# Shaping a minibinder against an archaeal N-acetyltransferase

A tyrosine on a loop, the first of two in a row, marks this site on an archaeal N-acetyltransferase. Around it lie further loops, a short helix and several strands, which a 90-residue minibinder meets mainly with its first and fourth helices.

Target sequence: MNLNWVIGLAPKDLDPLWSQAVIDLFMTETKEKYLTSTLRSLPVEPWAANLFLVDGTGPENLQGLMWTSKLSPEIIRVVAFVIRSELQGNGWGSQCWGHFVTAAKQSGFSMVQLEVRSENTRAIEFYKRRGLEVITQIKGYYKSGLGLMMRGPI

Starting binder: KRDVEVSREYLHYLKKNLKKFLKKYFKFFGDDDDDDDDDIDEFIEELLKDPDKALKVLRKARKAVKKVGNEELLNMINIIKRQMIAYFYL

Structure prediction before any mutation:
């Protein structure tokens, strides 16, 4: 496979095949079940900081995604950041973050915010290395329990 | 600026999701009449002014929805809850 991060589709632009590919990716990697109807309710508009990891133009090789939303004039919220587990540890996350930061800065954003499962120590360390700090804990945010809200400069 | 303002786009999505959820929730749980859109809009504005009340409403709704196993409403509640929490901690 020749994988690349490309500007990804927003939820509202997904056809049924793309919707199913995204739903499958979320279920496999995060255990979160989405329906086609509710996927479209995610607060993500089309823009350059939404990224898909793909080989080609179709949904059959979707390997990861980042969806983001403009929370405030200065802060981007990462709504979802998922990469297939067999590809993790190979720099794909760092590459995605680089594309995201470039796009966000070009649009005038200076801060990023996200939520992460407290038990996901690898993701937490990934974000800490990029300057994010835990700003609060949210009881019951995930099925597994405690969520951490992280925020930092980009 | 001293305070961080929520973007118009983000607030639009939050209101849209709240309205969609409340209409489906009231239809499912015993409000068989069409709700007045103005009444729902007023309730949404109340919730947005009082995040603690909003989260409490969602928590109670989640309990009721979980008992009957409605996946769509559970999914909508989670999306809205996460949007509210991000909005609340700005």
């Amino acid at each position: 496979m020749n994988l690349n991060w490309v500007i990804g589709l927003a939820p509202k632009d997904l056809d049924p095949l793309w919707s199913q590919a995204v739903i499958d990716l979320f279920m496999t990697e995060t255990k979160e079940k989405y329906l086609t109807s509710t996927l479209r309710s995610l607060p993500v508009e089309p823009w350059a900081a939404n990224l898909f990891l793909v080989d080609g133009t179709g949904p059959e090789n979707l390997q990861g995604l980042m969806w983001t939303s403009k929370l405030s004039p200065e802060i981007i919220r990462v709504v979802a950041f998922v990469i297939r587990s067999e590809l993790q540890g190979n720099g794909w996350g760092s590459q995605c973050w680089g594309h995201f930061v470039t796009a966000a800065k070009q649009s005038g954003f200076s801060m990023v915010q996200l939520e992460v499962r407290s038990e996901n120590t690898r993701a937490i360390e990934f974000y800490k290395r990029r300057g994010l700090e835990v700003i609060t804990q949210i009881k019951g945010y995930y099925k597994s329990g405690l969520g951490l809200m992280m925020r930092g400069p980009i | 600026k001293r305070d961080v303002e929520v973007s118009r786009e983000y607030l639009h999505y939050l209101k849209k999701n709240l309205k969609k959820f409340l209409k489906k929730y009231f239809k499912f749980f015993g409000d068989d009449d069409d709700d007045d859109d103005d009444d729902i809009d007023e309730f949404i504005e109340e919730l947005l002014k009082d995040p603690d009340k909003a989260l409490k409403v969602l928590r109670k709704a989640r309990k009721a929805v979980k008992k009957v196993g409605n996946e769509e409403l559970l999914n909508m509640i989670n999306i809205i809850k996460r949007q509210m929490i991000a909005y609340f901690y700005l």

Every structure here is modelled, and every effect on binding comes from computation rather than experiment. Swaps are always in the binder. Each trial is compared with the baseline, the best design so far, which changes only when a trial beats it.

## Helix 4 and the binder's C-terminus

What do N75S, Q83S and L90V do together? Predicted affinity is about unchanged, and the baseline stays. S75 keeps the hydrogen bond to target T38 but loses the one to the target K33 backbone. S83 only grazes target P43, and V90 holds target L71 but not S72. New contacts from binder Y13 and M76 may offset these losses.

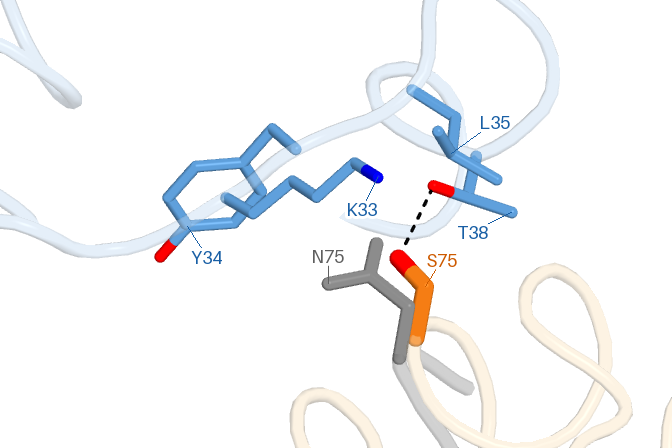
N75S beside target K33, Y34, L35 and T38, with the old side chain gray, the new one orange and target residues blue. The close-ups each come from a single predicted structure, whose polar contacts are dashed; the text counts only contacts that most of the models share.

How does the binder fare with K81I, I85W and A86L? It is predicted to bind more weakly. Isoleucine has no polar group to replace K81's hydrogen bond to the target G140 backbone, a plausible cost. W85 rests on target I138 and Y141, as I85 does, so its bulk finds no new partner, although L86 reaches target R77.

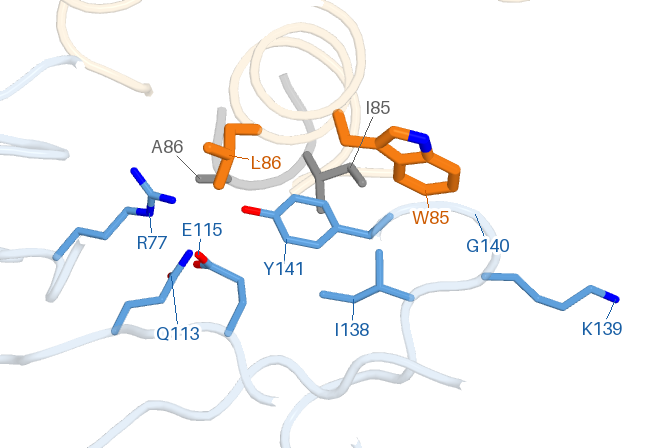
I85W and A86L near target R77, I138 and Y141.

What follows from E9W, K81P, R82A and Y89K? Predicted affinity decreases sharply, and the binder has no reliable placement. In the baseline, binder R82 forms a salt bridge with target E32 and lies against Y141 and Y142, while binder Y89 covers target T136 and M149. Removing both, with a proline likely to disturb helix 4, could explain the result.

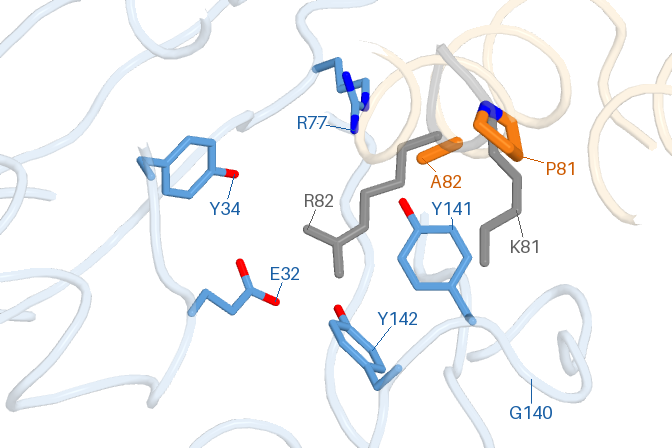
R82A and K81P, overlaid on the baseline pose, near target E32, G140, Y141 and Y142.

Where do V6I, Y13H, N75Q and A86V lead? Predicted affinity increases, and all four swaps enter the baseline. The longer Q75 keeps the hydrogen bonds to target T38 and the K33 backbone, adds one to the L35 backbone and leans on Y34. V86 settles against target L71, R77 and E115, which alanine hardly reaches. H13 preserves tyrosine's contacts with target P43 and E45, and I6 contributes little contact. Q75 and V86 are the likeliest sources of the gain, though neither is tested alone.

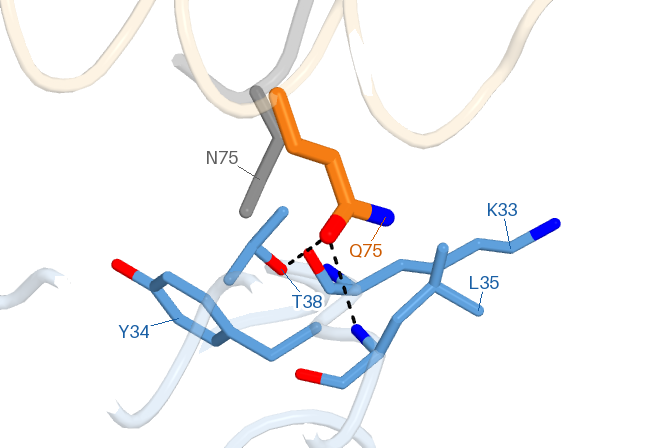
N75Q among target K33, Y34, L35 and T38.

## The target's strands and neighbouring loops

What is the effect of E9D, Y89D and L90F? The variant comes out behind in the prediction. The shorter D9 loses target E45 and K70. D89 keeps target M149 but gives up T136 and I138, a largely nonpolar surface better suited to a ring than a carboxylate. F90 spreads from target L71 onto S72 and I75, apparently without making up the difference.

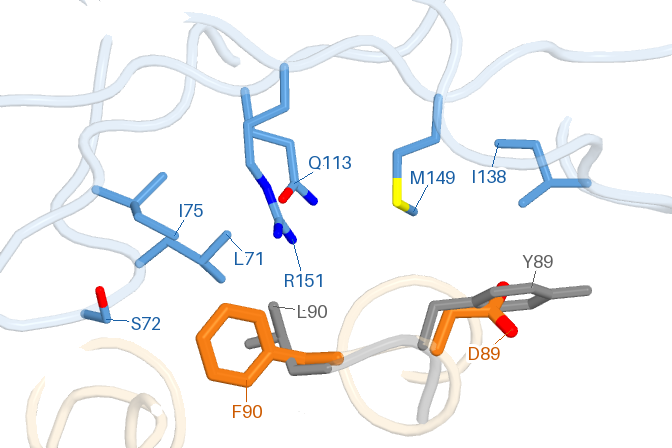
L90F and Y89D near target L71, I75, I138 and M149.

How do E9D, K20Y, R82F and V86P compare with the baseline? Predicted affinity is lower. D9 again loses its partners, and Y20 drops lysine's hydrogen bond to target S41. F82 stays against target Y141 and gains a backbone hydrogen bond to R77, but cannot form the salt bridge with E32. P86 retains only target R77 and may strain the helix.

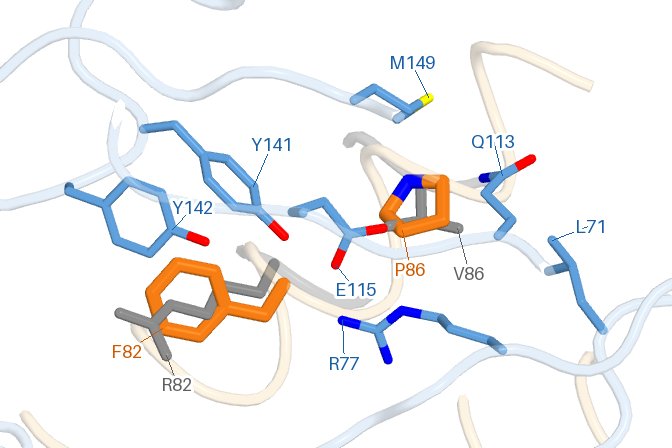
V86P and R82F near target R77, E115, Y141 and Y142.

What happens with E9R, Q75P and I79A? The design is predicted to bind far more weakly. R9 still touches target E45, but P75 makes none of glutamine's hydrogen bonds. A79 is too short for target Y34, T38 and L42, where isoleucine supplies nonpolar packing. Helix 4 probably loses much of its hold on this patch.

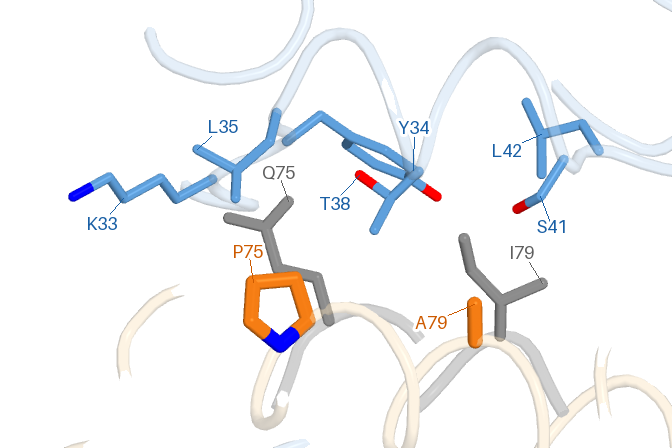
Q75P and I79A facing target Y34, L35, T38 and L42.

What about E71F, Q75N, V86G and L90N? Predicted affinity decreases steeply, and no dependable pose emerges. The swaps shorten binder Q75, remove V86's side chain and replace L90, which rests on target L71. Glycine also tends to destabilize helices. Since the starting design binds with N75 in the model, that reversal alone seems an unlikely explanation.

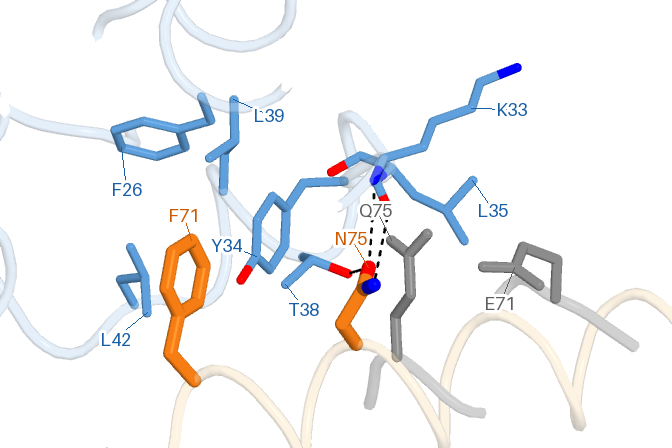
Q75N and E71F near target K33, Y34, L35 and T38.

## The target's tyrosine loop and its surroundings

How does the combination E9R, R82A and Y89F perform? It comes out far behind in the prediction. A82 still touches target Y141 but loses the E32 salt bridge, the hydrogen bond to the Y141 backbone and the packing on Y142. F89 keeps target T136 and M149 while trading I138 for I135, and R9 keeps target E45 but not K70. Losing arginine at 82 looks the most costly change.

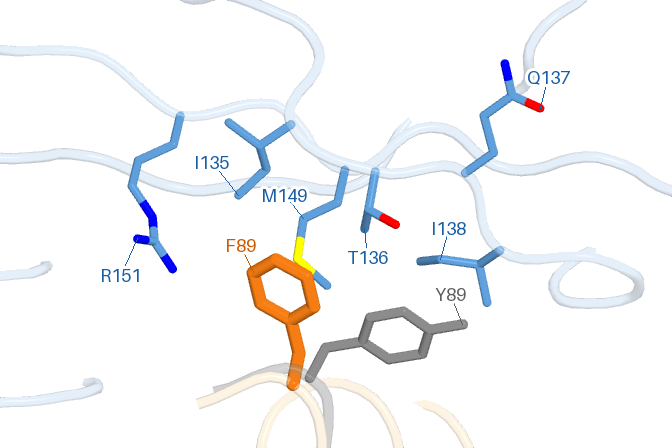
Y89F beside target I135, T136, I138 and M149.

What comes of E9P, K81M and R82I? Predicted affinity is much lower, and the binder's position becomes uncertain. Neither methionine nor isoleucine can donate a side-chain hydrogen bond, so the baseline's polar links to target E32, G140 and Y141 have no replacement. Proline may also disturb helix 1.

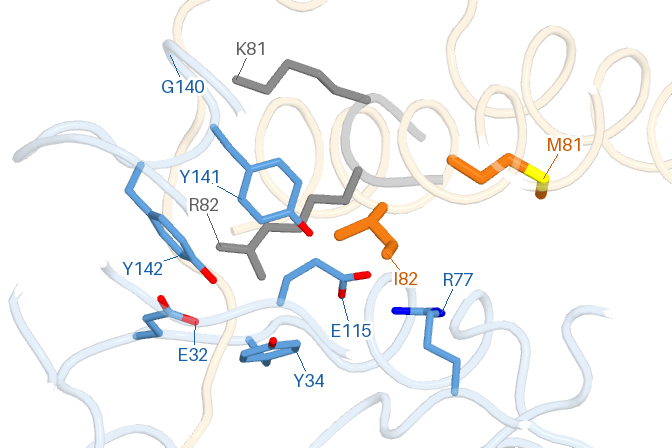
R82I and K81M near target E32, G140, Y141 and Y142.

What do L18F, I80V and L90N bring? The design is predicted to bind more tightly and becomes the baseline, carrying all three swaps forward. N90 leaves target L71 and hydrogen-bonds to Q113 and R151, polar partners that suit an amide. Binder positions 18 and 80 have no lasting target contact before or after, though they could matter through the fold. The new bonds plausibly help, but L90N also appears in the weak variant containing V86G, so any benefit seems to depend on context.

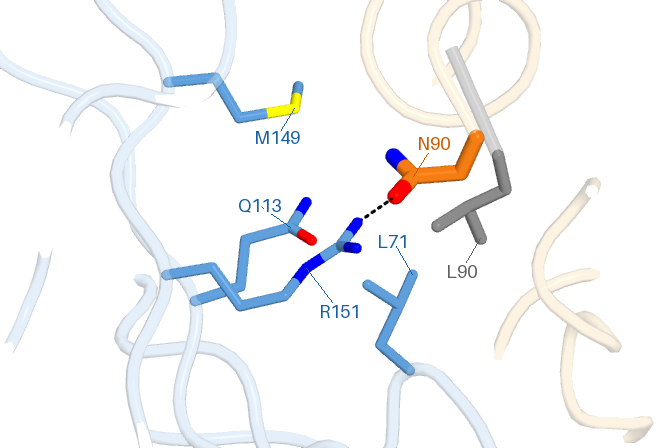
L90N among target L71, Q113, M149 and R151.

## Helix 1, helix 4 and the binder's outer surface

Do Y10F, A61L and N70H shift the prediction? Predicted affinity stays about level, so the baseline stands. F10 lies against target L71 just as tyrosine does, suggesting that the hydroxyl is dispensable. Binder positions 61 and 70 make no steady contact with the target in either design.

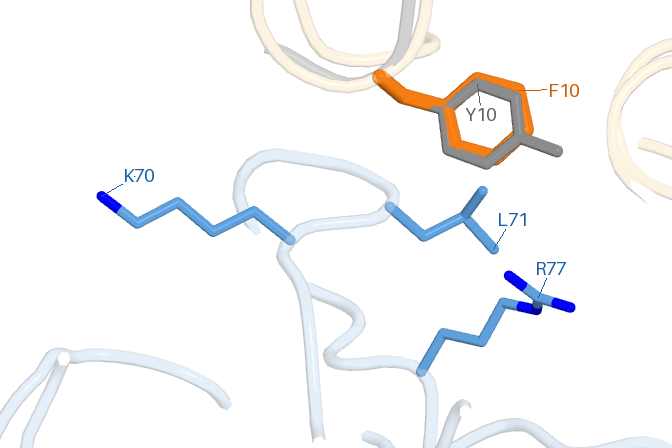
Y10F near target K70, L71 and R77.

What results from H13R, R62L, E72K and Q83W? The variant is predicted to bind much more weakly, with no trustworthy pose. In the baseline, binder H13 and Q83 both meet target P43, where larger side chains may crowd each other. E72K reverses the charge of a residue that hydrogen-bonds to target S37, while binder position 62 is out of contact. The cause cannot be assigned to one swap.

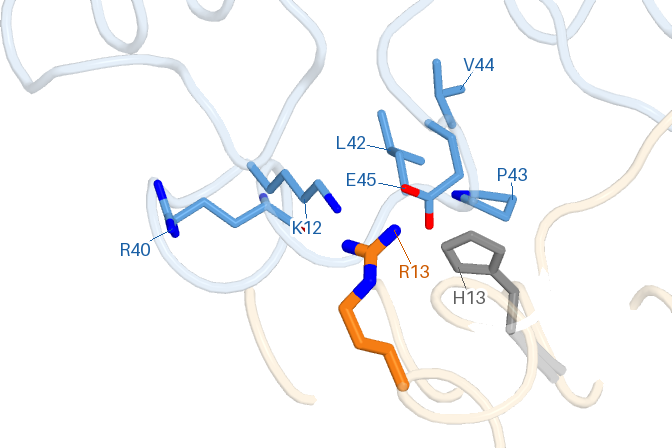
H13R, overlaid on the baseline pose, near target P43, V44 and E45.

How do E9Q, E71L, N78R and I85P play out? Predicted affinity decreases greatly, and the model cannot place the binder with confidence. Binder I85 normally rests on target G140 and Y141, and proline there may distort the helix carrying R82 and V86. Of the other binder residues replaced, E9 touches target E45, while E71 and N78 only skim the target.

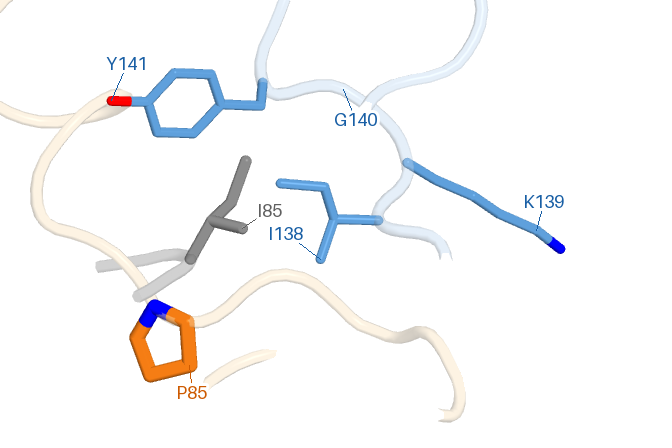
I85P, overlaid on the baseline pose, beside target I138, G140 and Y141.

What difference do D35M, D36T and A61L make? Predicted affinity is essentially the same, and the baseline is retained. None of these binder positions holds a target contact before or after. Removing two charges from the binder's acidic loop appears to matter little at this distance.

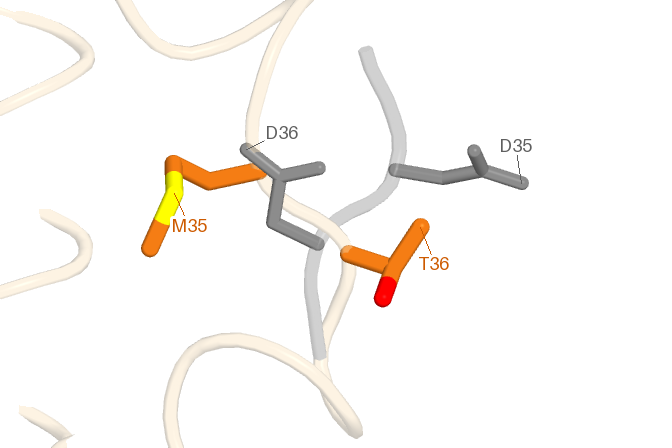
D35M and D36T, with the old binder overlaid on the new pose and no target residue near enough to draw.

Where do E5I, H13M, E71F and Q75W leave the design? It comes out far behind in the prediction and lacks a settled pose. Methionine cannot reproduce binder H13's hydrogen bond to target E45, and tryptophan is probably too bulky for Q75's place among target K33, L35 and T38. Binder E5 touches target P73 and binder E71 only brushes target K33, so those swaps are harder to interpret.

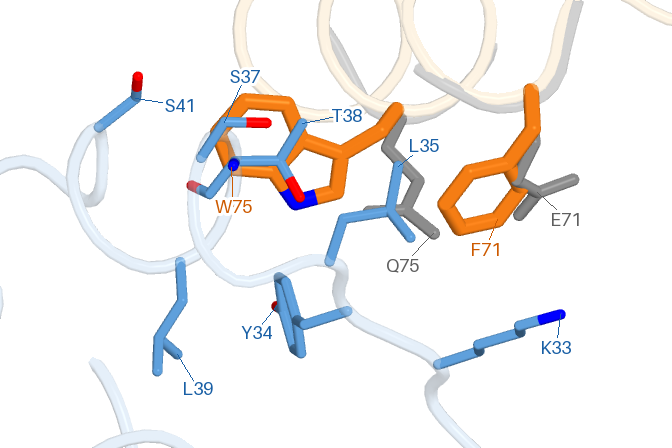
Q75W and E71F, overlaid on the baseline pose, near target K33, Y34, L35 and T38.

## What the target favors

The best design carries V6I, Y13H, L18F, N75Q, I80V, A86V and L90N. Its modelled interface is confident, and its predicted affinity is higher than the starting binder's.

Final binder: KRDVEISREYLHHLKKNFKKFLKKYFKFFGDDDDDDDDDIDEFIEELLKDPDKALKVLRKARKAVKKVGNEELLQMINIVKRQMIVYFYN

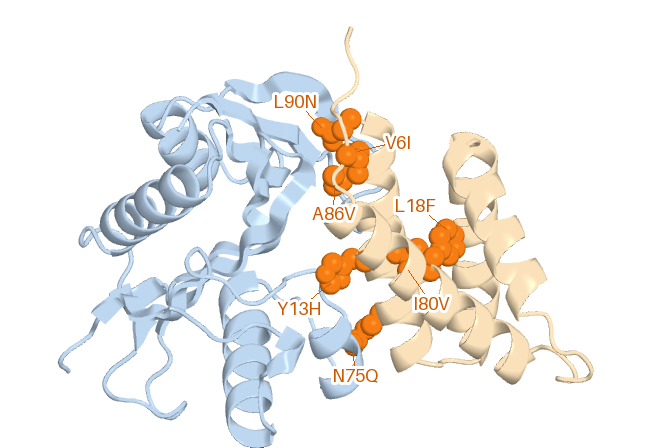
The final complex, with the target pale blue, the binder pale orange and side chains that differ from the start as orange spheres.

Because swaps come in groups, each preference is an inference. The predictions favor an intact helix 4 with polar anchors: glutamine at binder position 75 for target T38 and the K33 and L35 backbone, lysine at 81 for target G140, and arginine at 82 for target E32 and Y141. Every variant replacing R82 comes out behind, though each also changes binder E9.

Between these anchors, the predictions favor branched nonpolar side chains: isoleucine at 79 against target T38 and L42, isoleucine at 85 against target Y141, and valine at 86 beside target R77. Tyrosine at 89 covers target T136, I138 and M149, and asparagine at 90 can pair with target Q113 and R151. On helix 1, the favored pattern keeps glutamate at 9, an aromatic ring at 10 for target L71, and a hydrogen-bonding ring at 13 for target P43 and E45.

The predictions argue against proline or glycine in the contacting helices, nonpolar replacements for the polar anchors, charge at 89, and very bulky side chains at 75 or 83.